# A nanobody against the helix and strand edge of a BolA protein

A methionine projects from a helix of the target, a BolA family transcriptional regulator from Alphaproteobacteria, and offers a flexible, nonpolar surface beside a strand with free backbone groups. A nanobody (VHH) is modelled against this site. All structures here are computed, and the effect of each substitution is deduced from how a structure predictor scores the interface, with nothing measured.

Target sequence: MSAMAAAIETKLREAFAPQSLIVRDVSANHAGHAGARPGGQTHFEVEIACAAFNGLNRLAMHRAVMGQLDDEFAGTLHALNIKAKGVTED

Starting nanobody: QVQLVESGGGSVQAGGSLRLSCAASGYISLIVAMAWFRQAPGKGDERVAVIVISSGKTNYADSVKGRFTISQDNAKNTVYLQMNSLKPEDTALYYCASADLDGNNVAYSNWGQGTQVTVSS

Computed backbone of the complex, before any changes:
Amino acid sequence: MSAMAAAIETKLREAFAPQSLIVRDVSANHAGHAGARPGGQTHFEVEIACAAFNGLNRLAMHRAVMGQLDDEFAGTLHALNIKAKGVTED
Amino acid sequence: QVQLVESGGGSVQAGGSLRLSCAASGYISLIVAMAWFRQAPGKGDERVAVIVISSGKTNYADSVKGRFTISQDNAKNTVYLQMNSLKPEDTALYYCASADLDGNNVAYSNWGQGTQVTVSS
Repeated sequence: MSAMAAAIETKLREAFAPQSLIVRDVSANHAGHAGARPGGQTHFEVEIACAAFNGLNRLAMHRAVMGQLDDEFAGTLHALNIKAKGVTED
Repeated sequence: QVQLVESGGGSVQAGGSLRLSCAASGYISLIVAMAWFRQAPGKGDERVAVIVISSGKTNYADSVKGRFTISQDNAKNTVYLQMNSLKPEDTALYYCASADLDGNNVAYSNWGQGTQVTVSS
């Protein structure tokens, strides 16, 4: 697990106590793009499900996730794919 | 989609100030964050500041912390970079980018042309 992936996972677990969380470093698929860097850690995927997202629209859920990752955005994080949802059903 | 137009670059003596502007147009409701980057001769690119549009939360590179301030005016769909106490090493092409929601992706997919900042000693 890359240092950036571990940081993202730690921050999201602390902020949302998610029922499920997957963090993937996908930087190798984007080498050579603007924002890509030697050593990678520029492109990530997050899948997250938590009760804190119940009732939020997709943009609000994405903004909540991004709000926890300010240090990462100031660092090498360039792009983030976010699959976020609330806890399903009653 | 989103168009970004920078302005405010120019030449200034060390110790001076400049304010850069980045005006967004098009599908601006999809913008979730905006950032300023710079590219200096002989150096790699650097993200100097970012703002999350909905919350106003900001971050800065260590090289500019305390001297640069990013801010937003949502009525004008514009972000600013106030650059104070400028140094010759701040000389660079400054460009803004927007991180947009596109399906499940948030990525810096829109980039301005850049505005040159030159700081003379």

Numbering is sequential along each chain, not by an antibody scheme. In the starting model, CDR3 pairs with the target's strand: binder N104 and V106 make backbone hydrogen bonds with target I82 and L80. Binder V32 and V106 rest on the methionine, M66, while CDR2 reaches target D70 and A74. Each mutant is made from and compared with the reference, the best design so far.

## 1. L101->I + V106->Q

The mutant L101->I + V106->Q is inferior by the score. In the reference, these CDR3 residues cover the target's helix, L101 at L59 and H62, and V106 at M66. The mutant cannot be placed reliably. A polar amide may suit the methionine poorly, but the altered branching at 101 could also contribute.

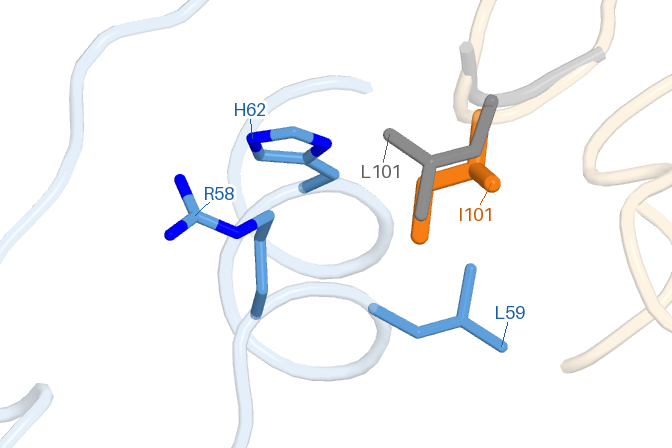
L101->I overlaid on the reference pose near target R58, L59 and H62, with the old side chain gray, the new one orange and target residues blue. These views use one predicted model apiece and draw its polar contacts as dashes; the text counts only contacts that most of the models share.

## 2. V106->T + Y108->G

V106->T + Y108->G gives a predicted loss. Threonine keeps valine's shape but brings a hydroxyl to the position facing target M66, and glycine deletes the CDR3 ring that lies on target H78. No dependable pose emerges, and either change could be responsible.

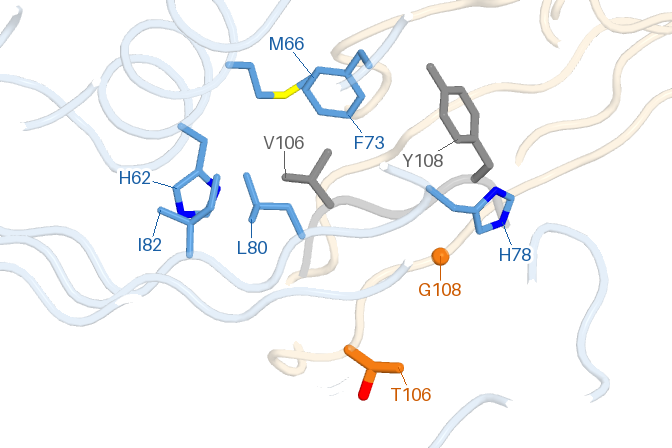
V106->T + Y108->G overlaid on the reference pose near target M66, F73 and H78.

## 3. S54->R

S54->R yields a better predicted binder, which becomes the reference. The CDR2 serine has no consistent partner, whereas arginine reaches target G67, where the absence of a side chain leaves the helix open to approach. That reach plausibly outweighs the contacts that lapse in this model, binder K57 with target D70 and binder A107 with target A79.

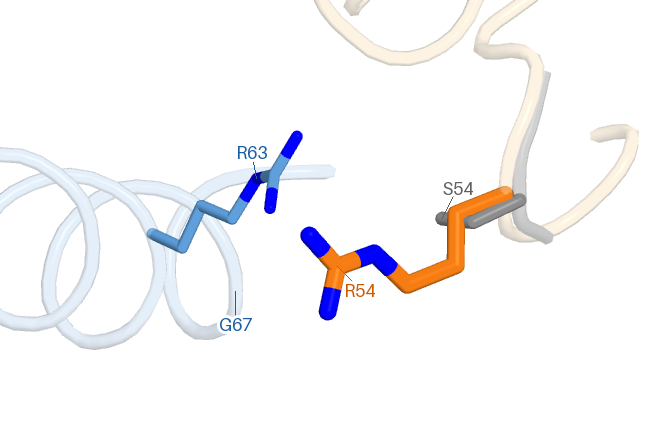
S54->R beside target R63 and G67, with the earlier binder overlaid on the mutant's pose.

## 4. V50->W + G103->I

V50->W + G103->I brings a large predicted loss. Binder V50, in CDR2, sits against target A74, and the backbone of G103, in CDR3, hydrogen-bonds to target H62. Both substitutions add bulk where the chains already meet, so crowding is a reasonable inference, although the mutant's placement is uncertain.

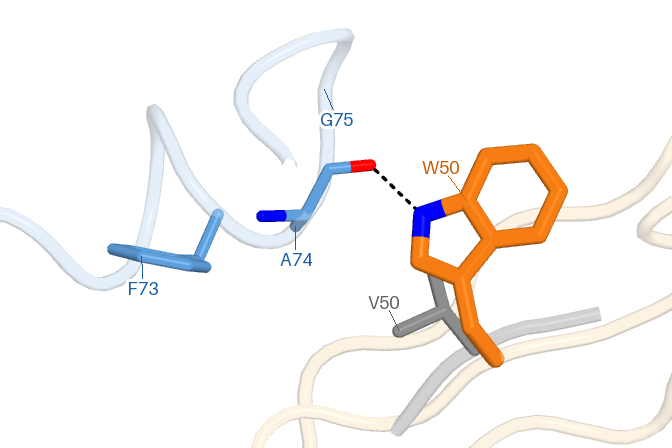
V50->W beside target F73, A74 and G75.

## 5. N59->T + L101->F

With N59->T + L101->F, the nanobody is far inferior by the score. Binder N59 lies on target A74 and hydrogen-bonds to its backbone, while binder L101 only grazes target L59, H62, R63 and M66. Threonine may be too short for that bond, or phenylalanine too large for its space. There is no trustworthy pose to distinguish these explanations.

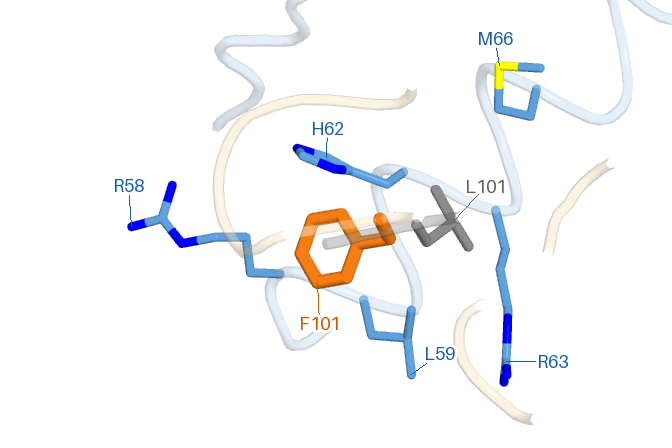
L101->F near target L59, H62, R63 and M66.

## 6. R54->P + S55->T

R54->P + S55->T makes a poorer predicted binder, with no settled pose. It removes the arginine resting on target G67 and adds a branch to the serine that brushes target D70. Proline also restricts the backbone and may reshape the CDR2 turn, though its effect is not isolated.

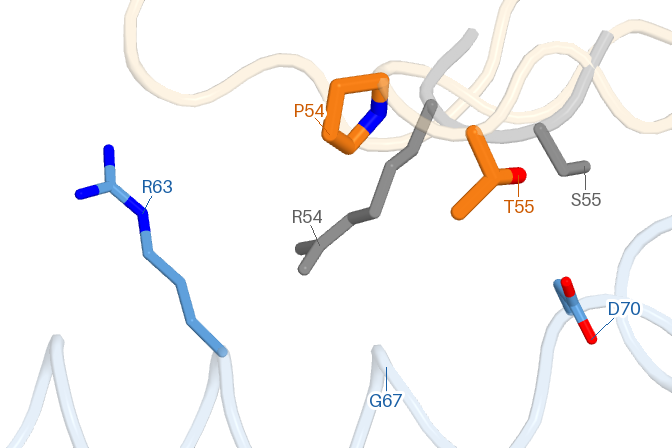
R54->P + S55->T near target R63, G67 and D70.

## 7. N105->S

N105->S alone produces a predicted loss. Binder N105 hydrogen-bonds to target N81 from the middle of the paired CDR3 segment. Serine can also form hydrogen bonds, but its shorter side chain may support this arrangement less well. The mutant's contacts are too uncertain to show the cause.

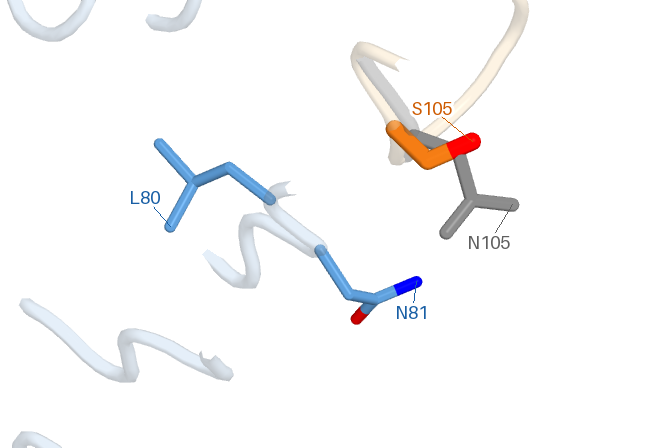
N105->S beside target L80 and N81.

## 8. L30->P + N104->Y

L30->P + N104->Y is a much poorer predicted binder. In the reference, L30 of CDR1 skims target L59 and R63, and binder N104 leans on target H62 while pairing with the backbone of target I82. The mutant finds no convincing position. A bulky ring could disturb the pairing, or proline could distort CDR1.

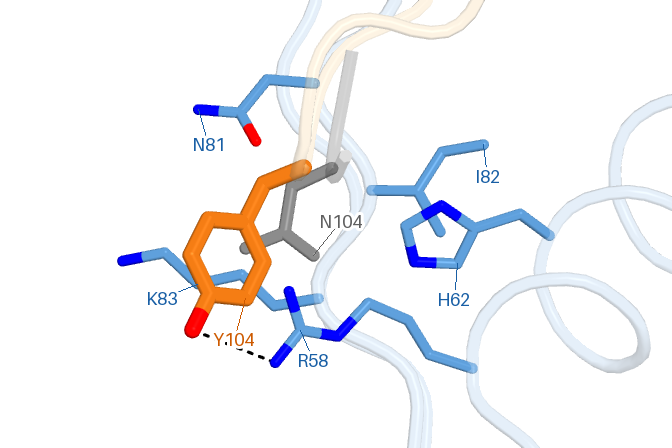
N104->Y among target R58, H62, N81 and I82.

## 9. V106->W

The single substitution V106->W causes a large predicted loss. The binder's valine fits against target M66 and F73 while its backbone bonds to target L80. Tryptophan is also hydrophobic, yet leaves the complex poorly defined. Its ring probably cannot fit while the two backbones stay paired.

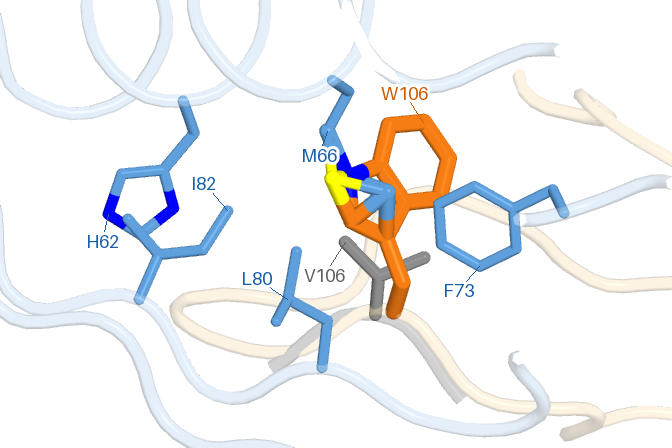
V106->W among target M66, F73, L80 and I82.

## 10. R54->E + V106->N

R54->E + V106->N is far inferior by the score and has no reliable pose. The residue over target G67 turns negative, close to the target's acidic D70 and D71, and the residue against target M66 and F73 turns polar. Charge repulsion and burial of an amide are both plausible costs.

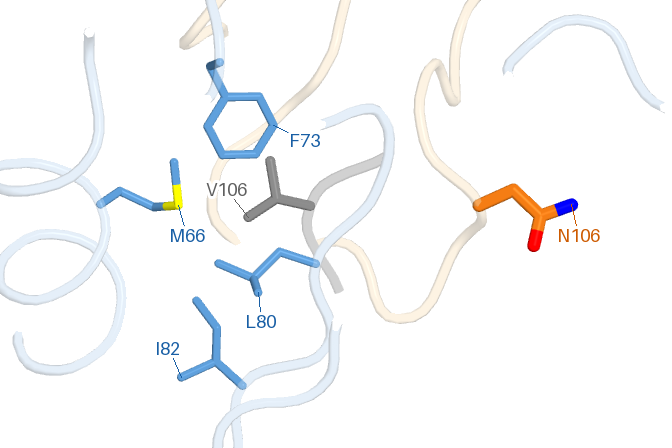
V106->N overlaid on the reference pose near target M66, F73, L80 and I82.

## 11. S29->R + Y108->R

A large predicted loss follows S29->R + Y108->R. Binder S29 accepts a backbone hydrogen bond from target R63, so arginine there might bring like charges together. At 108, a flexible cation replaces the ring on target H78. The mutant's contacts are unresolved, and neither substitution can be singled out.

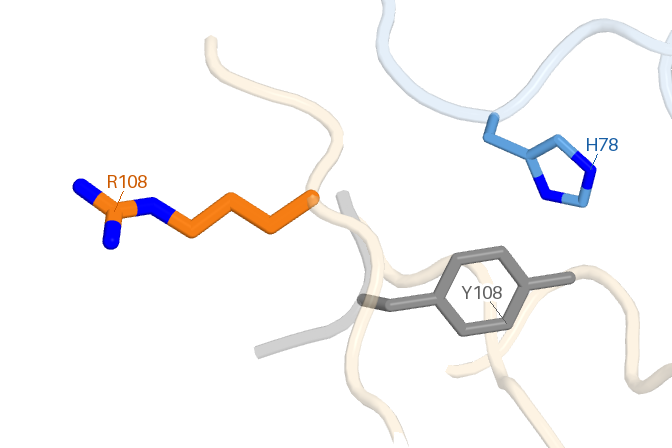
Y108->R beside target H78.

## 12. V106->M

V106->M gives a much poorer predicted binder, whose placement is uncertain. Methionine preserves nonpolar character opposite target M66 and F73, but is longer than valine and lacks its branch. Taken with the other substitutions at binder position 106, this suggests a space that selects for compact shape as well as hydrophobicity.

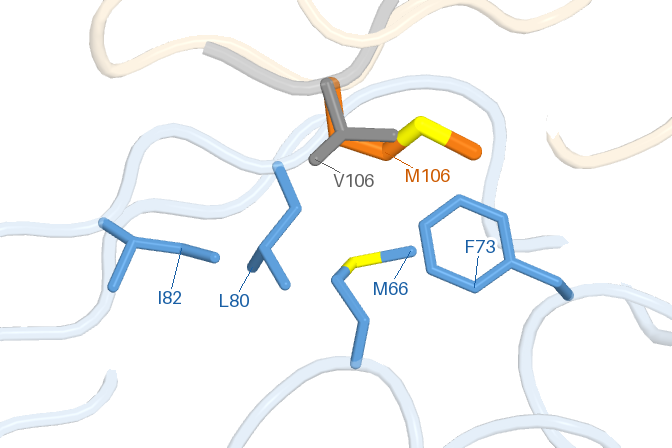
V106->M among target M66, F73, L80 and I82.

## 13. A99->M

A99->M gives a large predicted gain and joins R54 in the reference. The CDR3 alanine makes no lasting contact, whereas methionine extends to target F73 and H78. Its pliable thioether suits aromatic rings and probably fills vacant space. Binder V32 also gains contact with target F73, and binder N104 now hydrogen-bonds to target H62 and lies against I82, suggesting a closer fit across the site.

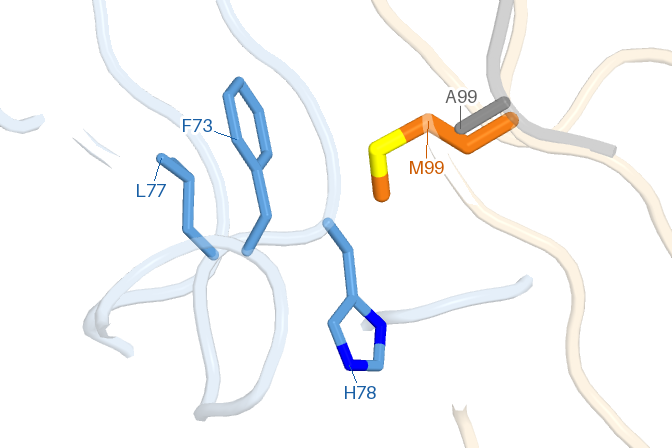
A99->M beside target F73, L77 and H78.

## 14. G103->N + A107->L

G103->N + A107->L leaves the score essentially unchanged, and the reference stands. Asparagine keeps the backbone hydrogen bond to target H62, and leucine sits on target A79 as alanine does. Binder N104 adds a hydrogen bond to target R58 without evident net benefit. Both positions appear to allow some variation.

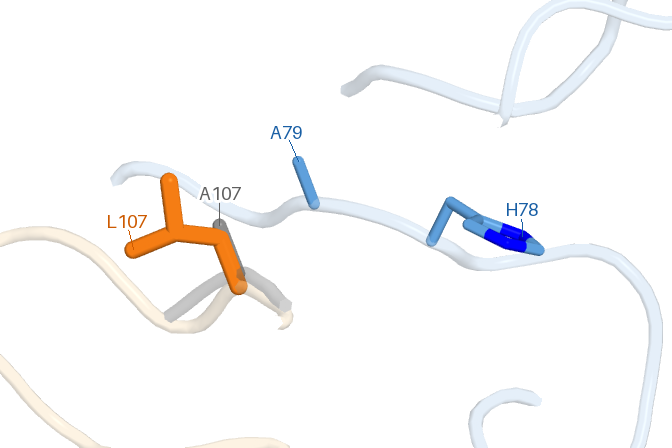
A107->L beside target H78 and A79.

## 15. N104->K

N104->K is far inferior by the score. Lysine retains the backbone pairing with target I82, but loses asparagine's packing on that residue and its hydrogen bond to target H62. Pairing alone therefore seems insufficient. The short neutral amide probably fits where a long cation, near target R58 and K83, does not.

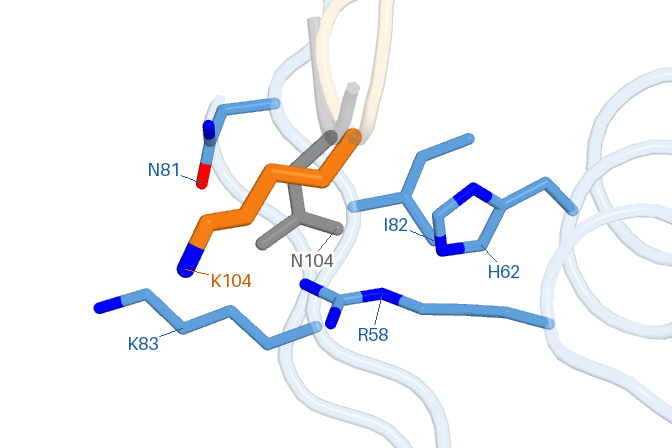
N104->K among target R58, H62, I82 and K83.

## 16. K57->L + A107->S

K57->L + A107->S is superior by the score, and both substitutions enter the reference. In CDR2, leucine keeps lysine's packing on target D70, D71 and A74 but gives up the salt bridge to D71. Serine preserves the CDR3 contact with target A79. Exposed salt bridges often contribute little, but these contacts neither explain the gain nor assign it to one substitution.

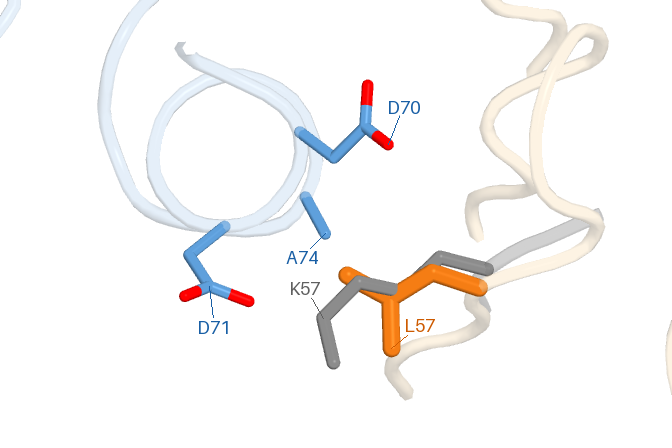
K57->L beside target D70, D71 and A74.

## 17. V32->L + N105->S

V32->L + N105->S results in a large predicted loss. The CDR1 leucine touches target F73 but no longer M66, while serine maintains the hydrogen bond to target N81. Binder V52, R54 and L101 lose their packing on target F73, G67 and H62 respectively, although binder N104 settles against H62. Leucine may lift the nanobody off the helix, but N105->S is unfavorable alone in mutant 7 and may share the cost.

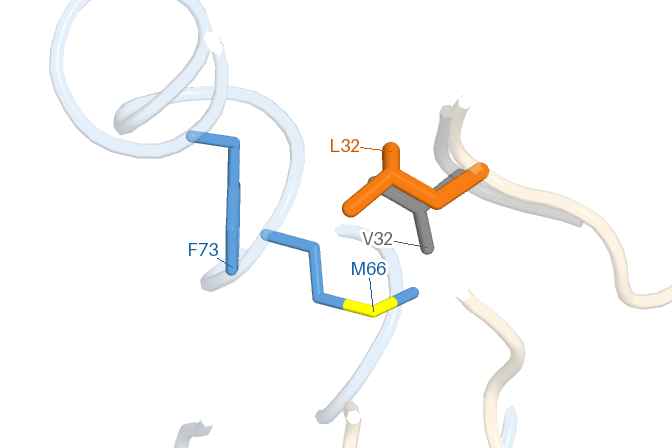
V32->L beside target M66 and F73.

## 18. S55->K + N104->S

S55->K + N104->S is a poorer predicted binder. Binder S55 hydrogen-bonds to target D70, which lysine scarcely contacts despite its complementary charge. Serine at 104 keeps the backbone pairing with target I82, but not the packing there or the bond to target H62. Either set of lost contacts could account for the result.

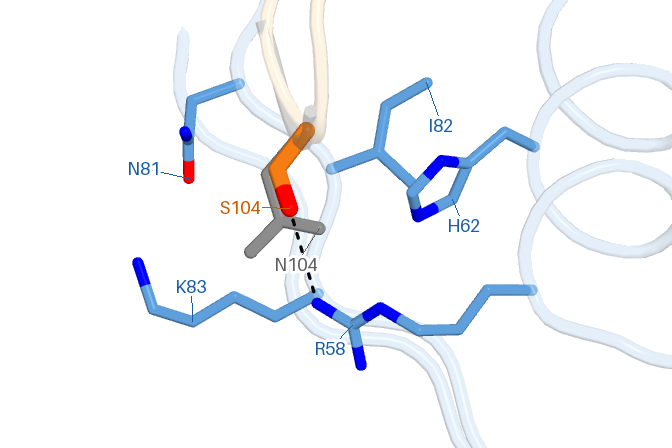
N104->S among target R58, H62, N81 and I82.

## The final design and what the target asks of a binder

The best design overall is mutant 16, which carries S54->R + K57->L + A99->M + A107->S. It is far superior to the start by the score, and its interface is predicted with moderate confidence.

Final nanobody: QVQLVESGGGSVQAGGSLRLSCAASGYISLIVAMAWFRQAPGKGDERVAVIVIRSGLTNYADSVKGRFTISQDNAKNTVYLQMNSLKPEDTALYYCASMDLDGNNVSYSNWGQGTQVTVSS

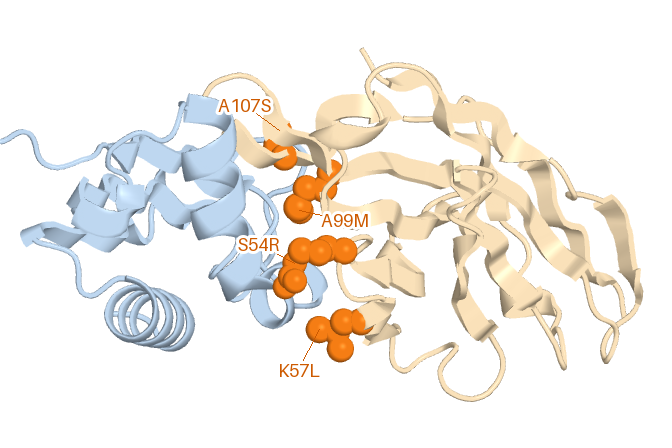
The final complex, with the target pale blue, the binder pale orange and the side chains that differ from the start as orange spheres.

The predictions favor a CDR3 that pairs with the target's strand from L80 to I82. On the binder, this means asparagine at 104 to reach target H62, asparagine at 105 opposite target N81, and a compact valine at 106 against target M66 and F73. Binder V32 shares that nonpolar patch, and methionine at 99, the clearest single gain, extends the coverage from F73 to target H78, where binder Y108 also rests.

In CDR2, the favored design has arginine at 54, lying over target G67 and forming a salt bridge with D70, and a small hydrogen-bonding serine at 55. Binder V50, V52, L57 and N59 surround target A74. Position 57 need not be charged, and 107 accepts varied side chains in the combinations tried.

The predictions disfavor larger side chains at binder position 106, lysine at 104 and serine at 105. Evidence from paired substitutions also warns, less firmly, against polarity at 106, other replacements at 104, extra bulk at 32 or 50, and removal of the ring at 108. Added size appears most useful where a small residue does not yet reach the target.